The chemical problem at this site was to cover exposed leucine and isoleucine side chains while satisfying the glutamine, aspartate and backbone groups among them, since burying a polar group without a partner is costly. The target was a death-on-curing family toxin from a type II toxin-antitoxin system of a Verrucomicrobiota bacterium, and the binder was a nanobody.

Target: MSESPFLYLTVEQIQALHAIAIEEFGGRPGLMDASNLQMAARVPYDVWLLDGGDIWEQAAAYAYSITHHPPYHDGNKRTALACALAFLDINGCDQHNFDEGNLFEAIGWLAKHELSRRAFAQYLRDAYDGTRGTWGEDTPEG

Starting nanobody: EVQLVESGGGVVQPGGSLRLSCVASRIIFRYGIMAWYRQTPGNQRDWLATITSDGRTGYADSVKGRFTVSRDNAKNTVYLQMNSLRPEDTALYYCRDVIFKYWGQGTLVTVSS

Modelled complex:
Amino acid sequence: MSESPFLYLTVEQIQALHAIAIEEFGGRPGLMDASNLQMAARVPYDVWLLDGGDIWEQAAAYAYSITHHPPYHDGNKRTALACALAFLDINGCDQHNFDEGNLFEAIGWLAKHELSRRAFAQYLRDAYDGTRGTWGEDTPEG
Amino acid sequence: EVQLVESGGGVVQPGGSLRLSCVASRIIFRYGIMAWYRQTPGNQRDWLATITSDGRTGYADSVKGRFTVSRDNAKNTVYLQMNSLRPEDTALYYCRDVIFKYWGQGTLVTVSS
Repeated sequence: MSESPFLYLTVEQIQALHAIAIEEFGGRPGLMDASNLQMAARVPYDVWLLDGGDIWEQAAAYAYSITHHPPYHDGNKRTALACALAFLDINGCDQHNFDEGNLFEAIGWLAKHELSRRAFAQYLRDAYDGTRGTWGEDTPEG
Repeated sequence: EVQLVESGGGVVQPGGSLRLSCVASRIIFRYGIMAWYRQTPGNQRDWLATITSDGRTGYADSVKGRFTVSRDNAKNTVYLQMNSLRPEDTALYYCRDVIFKYWGQGTLVTVSS
């Protein structure tokens, strides 16, 4: 009966993000494992439902699932990042980070088990907070 | 090809209402996730609302209770109903597709004081 307050990506939307990643960065297209794709679409909801995970932990769950249980022949790391960022965006946390390259490097560490899912969630949160200003509350006169 | 087209902006008095429309191409409407943003000069675009393909919605705190996003699948159109408008709602309003990362051209809303 509980309904998540967050909006989630469908299988079709994850596949669209993968197609875009292949078009932009290259690699062999194609689904390697449909069960892994279905898992990636469901795990972020389970993180909220079972663990009380916040938006950052759910975004990290997309990336973790896709890198550790790859659905595709190629482009899994780019797709993992794209899904995490799209999830944040649809839930209102679309702050333009300085450099998606830094996040992609962290995806590499996540994929190699050199960064935990929780640490990646914190990395996403810190990157978002770093782009939010506390603009203008004490703006001086003139 | 043209992907998203906003319309419905204009000049209204404080307390008034407007309905914005965003017509999307068939592919964007089917696969995308549609969101509304607004922007004032010199600032980043601010997220307002999101609607998924199955009709679930989310809102920024600043517009909850005043703005409503909806969709009409027969017309490939997403709407933003804006009620109880305030001068600070004056902005250029964009629809966006999150999946394909496309932005419309924007439609101007002016709430005259």

All structures and binding effects here were computed, not measured. Numbering runs sequentially along each chain and does not follow an antibody scheme.

At the start, the binder's Ile33 (CDR1), Thr50 (CDR2) and Val98 (CDR3) surrounded target Ile90, while Thr50 and Thr52 covered target Leu7. Binder Ile99 and Phe100 lay along the target helix bearing Gln13, Leu17 and Ile20, and binder Tyr37 and Arg96 paired with target Asp89.

Round 1 changed CDR2 Gly58, which grazed target Leu7, to Thr. In the prediction, the variant behaved as a compromised binder, and Gly stayed. No reliable pose emerged, so contacts could not explain the loss.

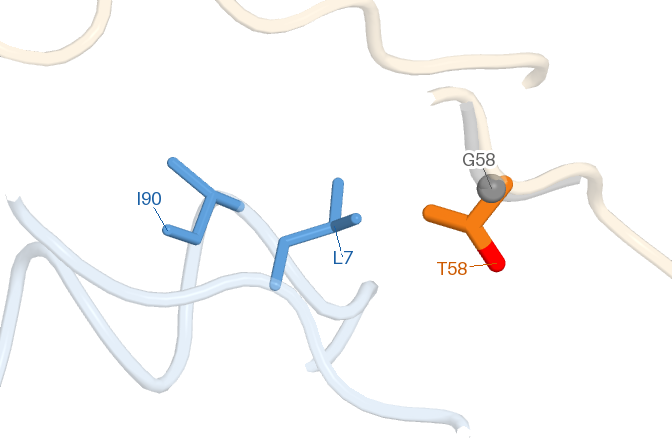
Gly58 to Thr near target Leu7 and Ile90, with the old residue gray, the new one orange and the target's residues blue. These views use one predicted model apiece and draw its polar contacts as dashes; some don't hold up in repeat predictions, and the text doesn't count them.

Round 2 changed CDR1 Tyr31 to His and CDR3 Ile99 to Trp. Tyr31 had brushed target Gln13, while Ile99 rested against Gln13 and Leu17. The pair was flagged as far looser in predicted binding and was dropped. The variant could not be placed with confidence. A bulky indole may have crowded the helix, but neither replacement was tested alone.

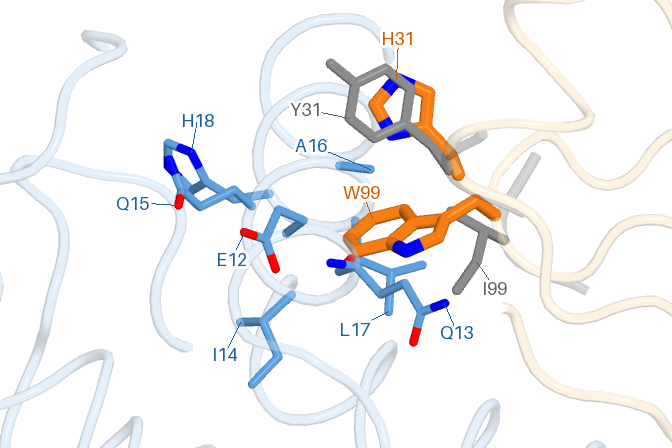
Ile99 to Trp and Tyr31 to His, laid onto the earlier pose beside target Glu12 through His18.

Round 3 changed CDR1 Ile28, which had no lasting target contact, to Pro. Computed affinity was higher, and Pro28 entered the working design. Proline made no steady contact either, so any benefit was presumably indirect, perhaps from restricting the loop's backbone.

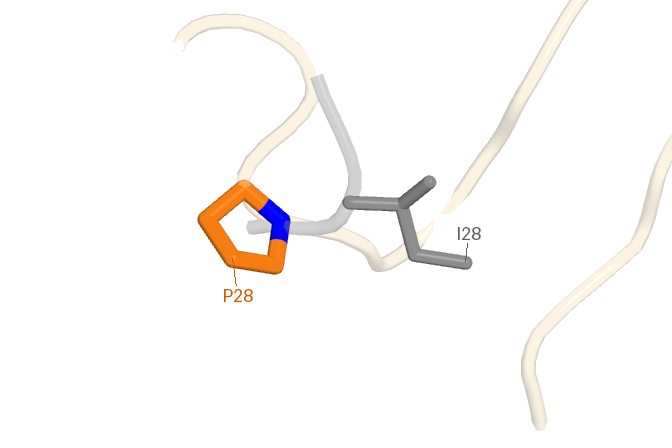
Ile28 to Pro, with no target residue close enough to draw.

Round 4 changed Gly58, still just touching target Leu7, to Leu. The predicted call was essentially no effect on binding, so Gly remained. Leucine settled against target Leu7 and Asn91, which suggested that extra nonpolar contact alone bought little here.

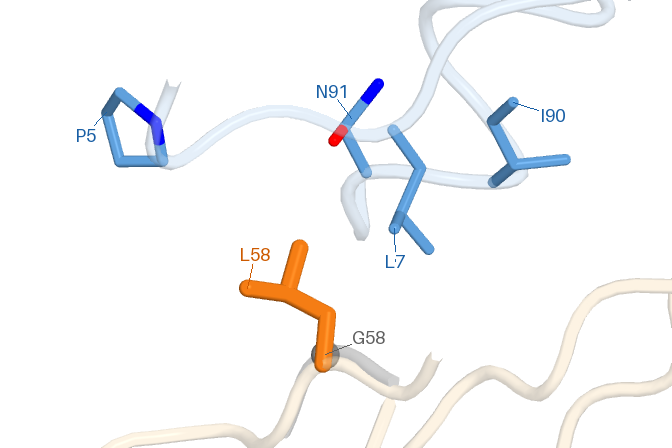
Gly58 to Leu near target Pro5, Leu7, Ile90 and Asn91.

Round 5 changed the same Gly58, at the edge of target Leu7, to Lys. With lysine in place, the modelled binder plausibly held the target better, and the replacement was kept. Lys58 met target Leu7 and Asn91 as leucine had, but also hydrogen-bonded to the backbone of Pro5. That polar tip on a long, flexible stem probably made the difference.

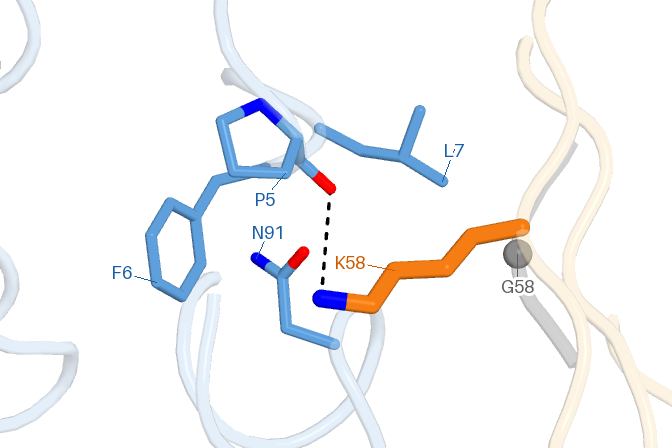
Gly58 to Lys near target Pro5, Phe6, Leu7 and Asn91.

Round 6 changed Ser53 to Pro and Arg56 to Leu, both in CDR2. Ser53 had hydrogen-bonded to target Gln13, and Arg56 had skimmed target Met1, Ser4, Phe6 and Leu7. The variant was modelled as an improved binder, and both replacements were carried forward. Pro53 only grazed Gln13, and Leu56 only grazed Leu7, so contacts did not account for the gain. Loop shape may have mattered, though neither replacement could be credited separately.

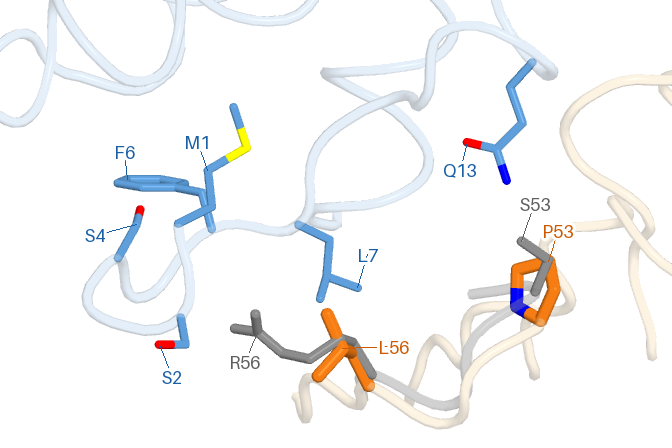
Ser53 to Pro and Arg56 to Leu near target Met1, Ser4, Phe6, Leu7 and Gln13.

Round 7 changed Ile33 to Val and Lys58 to Arg. Ile33 had spanned target Gln13 and Ile90, while Lys58 engaged Pro5, Leu7 and Asn91. The prediction flagged this pair as probably looser than the working design, which stood unchanged. Val33 kept Ile90 but lost Gln13. Arg58 hydrogen-bonded to the target backbone at Pro5 and Asn91 and lay against Phe6, Leu7 and Asn91. A salt bridge from binder Lys101 to target Glu100 also disappeared. The losses may have outweighed arginine's added contacts, but the two replacements' effects could not be separated.

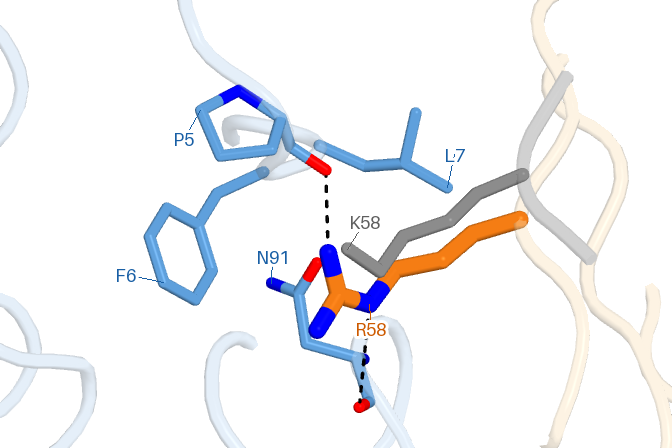
Lys58 to Arg near target Pro5, Phe6, Leu7 and Asn91.

Round 8 changed CDR3 Arg96, the salt-bridge partner of target Asp89, to Ser. Predicted affinity was lower, and Arg stayed. Serine found no steady partner, binder Tyr37 lost its hydrogen bond to Asp89, and binder Val98 left target Ala86. A large side chain here seemed to support its neighbors' contacts too.

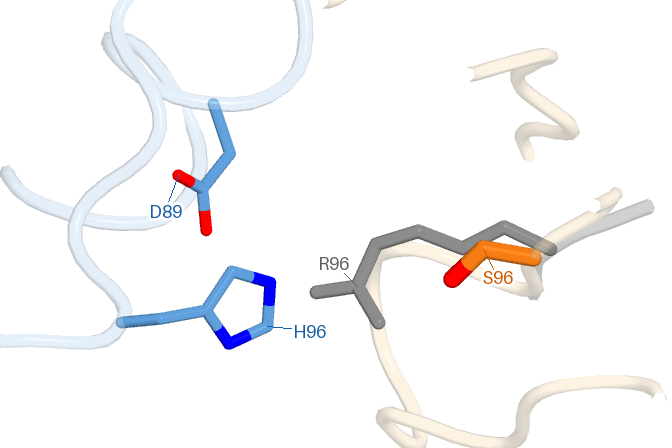
Arg96 to Ser near target Asp89 and His96.

Round 9 changed Ile99, seated against target Gln13 and Leu17, to Val. The computed call was sharply reduced binding, so Ile was retained. Valine still reached Leu17 but no longer Gln13. Such a cost for removing a single carbon suggested a close fit against this helix.

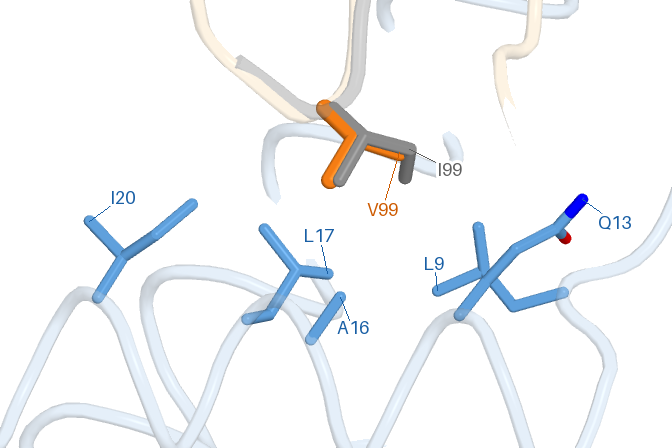
Ile99 to Val near target Leu9, Gln13, Ala16, Leu17 and Ile20.

Round 10 changed Leu56, in light contact with target Leu7, to Gly. With glycine there, the nanobody was expected to bind worse, and Leu stayed. The faint Leu7 contact persisted and offered no explanation, although glycine may have made CDR2 too flexible.

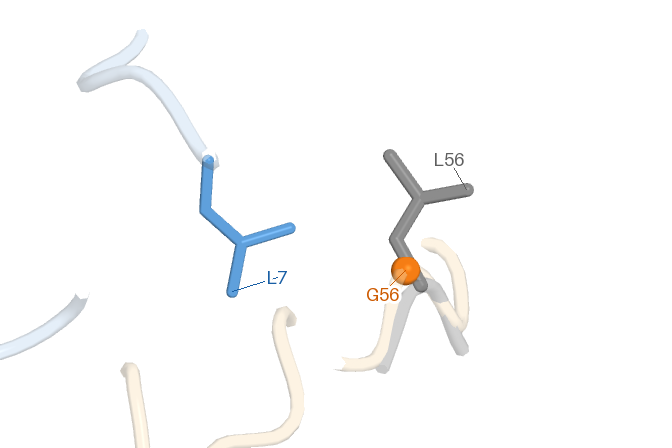
Leu56 to Gly near target Leu7.

Round 11 changed Pro53 to Phe and Leu56 to Tyr, where the old residues brushed target Gln13 and Leu7, respectively. The modelled variant behaved as a severely compromised binder and was set aside. Phe53 had no stable contact, Tyr56 merely skimmed Leu7, and binder Lys101 lost its bridge to target Glu100. The rings apparently added bulk without useful packing, and losing proline may have loosened the loop.

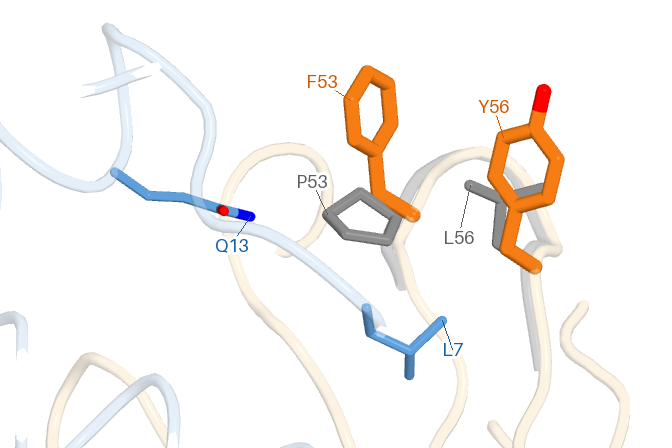
Pro53 to Phe and Leu56 to Tyr near target Leu7 and Gln13.

Round 12 changed Thr50 to Asp. The threonine had nestled against target Leu7 and Ile90 and hydrogen-bonded to the Ile90 backbone. This variant was flagged as much looser by the computation and was discarded. It gave no dependable pose, but a likely cause was putting a charge against nonpolar side chains while removing a hydrogen-bond donor.

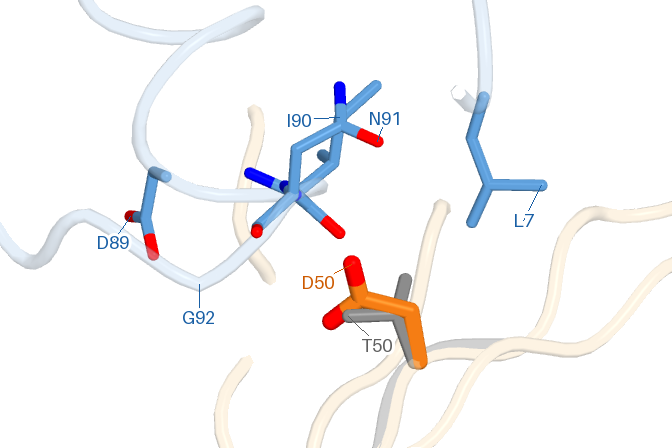
Thr50 to Asp, laid onto the earlier pose near target Leu7 and Asp89 through Gly92.

Round 13 changed Tyr31 to His and Arg96 to Phe. Tyr31 by then rested on target Ala16, and Arg96 still paired with Asp89. Predicted affinity was similar, so the working design did not change. His31 lay against target Glu12, and Phe96 against target His96. Aromatic packing may have offset the lost salt bridge in a way serine could not, although His31 could also have compensated.

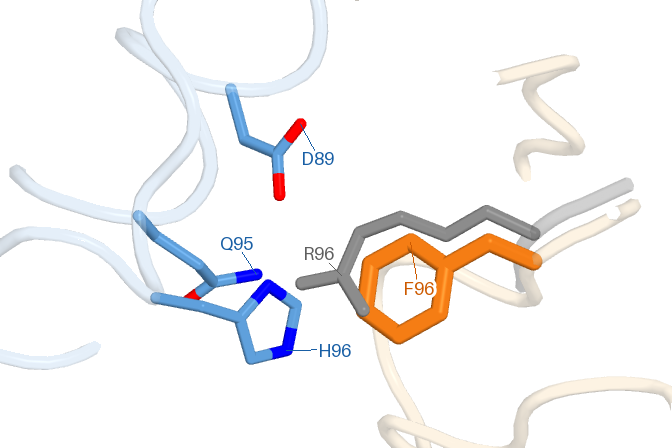
Arg96 to Phe near target Asp89, Gln95 and His96.

Round 14 changed Lys58, which contacted target Pro5, Leu7 and Asn91, back to Gly. The predicted call was reduced binding, and Lys stayed. Only a glancing contact with Leu7 remained, consistent with lysine's reach and its hydrogen bond to the backbone being useful.

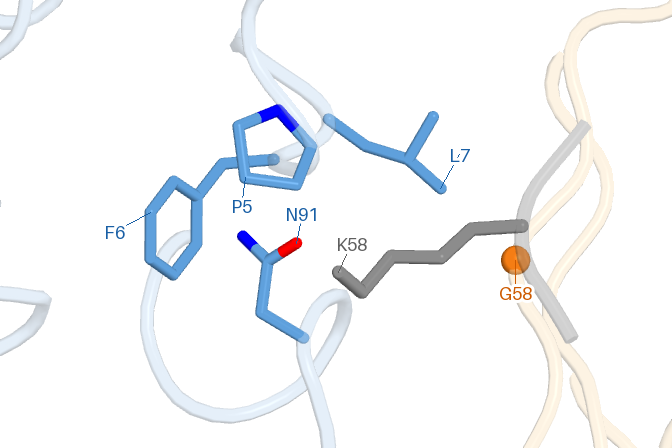
Lys58 to Gly near target Pro5, Phe6, Leu7 and Asn91.

Round 15 changed Leu56 to Asp and Val98 to Leu. Leu56 had grazed target Leu7, while Val98 fitted against Ala86, Asp89 and Ile90. With both in place, the nanobody was predicted to bind far worse, and neither was kept. Asp56 made no lasting contact, and Leu98 retained only Ile90. The links from binder Tyr37 to target Asp89 and from binder Lys101 to target Glu100 also broke. Leucine may have fitted valine's space poorly, but the new charge could have contributed.

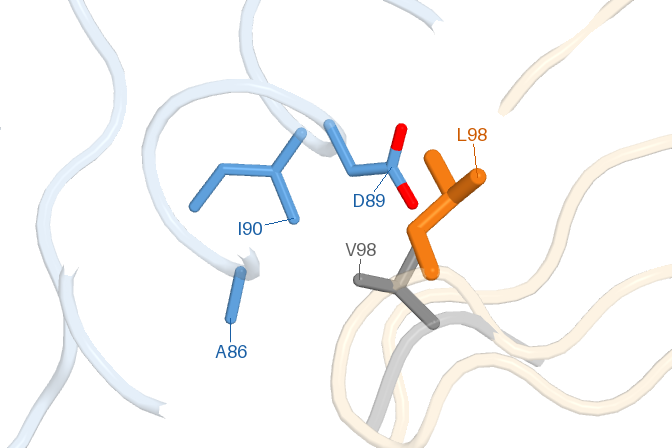
Val98 to Leu near target Ala86, Asp89 and Ile90.

Round 16 changed Tyr31, lying against target Ala16, to Ile. The variant behaved as an improved binder in the prediction and became the working design. Ile31 packed against target Glu12 and Gln13, and its backbone hydrogen-bonded to Gln13. Binder Phe100 picked up Ala16, although Lys101 lost its bridge to target Glu100. The compact, branched side chain probably let CDR1 and CDR3 sit better along the helix.

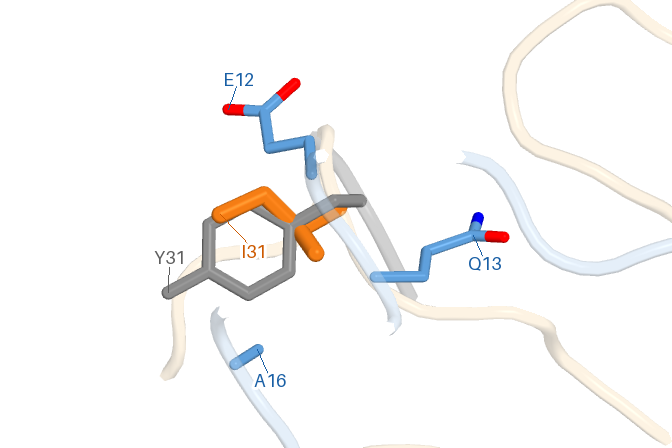
Tyr31 to Ile near target Glu12, Gln13 and Ala16.

The best design overall carried Pro28, Ile31, Pro53, Leu56 and Lys58. Its interface was confidently modelled, and it was predicted to bind far better than the starting nanobody.

Final nanobody: EVQLVESGGGVVQPGGSLRLSCVASRIPFRIGIMAWYRQTPGNQRDWLATITPDGLTKYADSVKGRFTVSRDNAKNTVYLQMNSLRPEDTALYYCRDVIFKYWGQGTLVTVSS

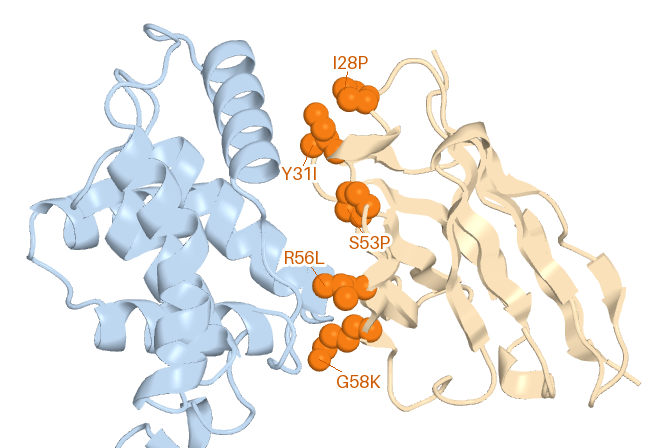
The final complex, with the target pale blue, the binder pale orange and side chains that differ from the start as orange spheres.

For this target, the predictions favored a closely fitted, mostly nonpolar center. Binder Ile33, Thr50 and Val98 surrounded target Ile90, with Thr50 also bonding to its backbone, and binder Ile31, Ile99 and Phe100 lined the target helix from Glu12 to Ile20. At the rim, they favored Lys58 reaching the target backbone and a large residue at binder position 96. Arg there paired with target Asp89, while Phe was tolerated in its only test, alongside His31. Binder Tyr37, Gln44, Trp47 and Thr52 also made contacts but, like Phe100, were never varied. Away from the main contacts, the predictions preferred Pro28 and the combination of Pro53 with Leu56, possibly for loop shape.

They disfavored Asp at binder position 50, Gly at 56, Thr or Gly at 58, Ser at 96 and Val at 99. Val33, Arg58, Leu98, Trp99, Asp56 and aromatics at 53 and 56 also appeared in designs predicted to bind worse, but only in paired replacements, so the case against each was less certain.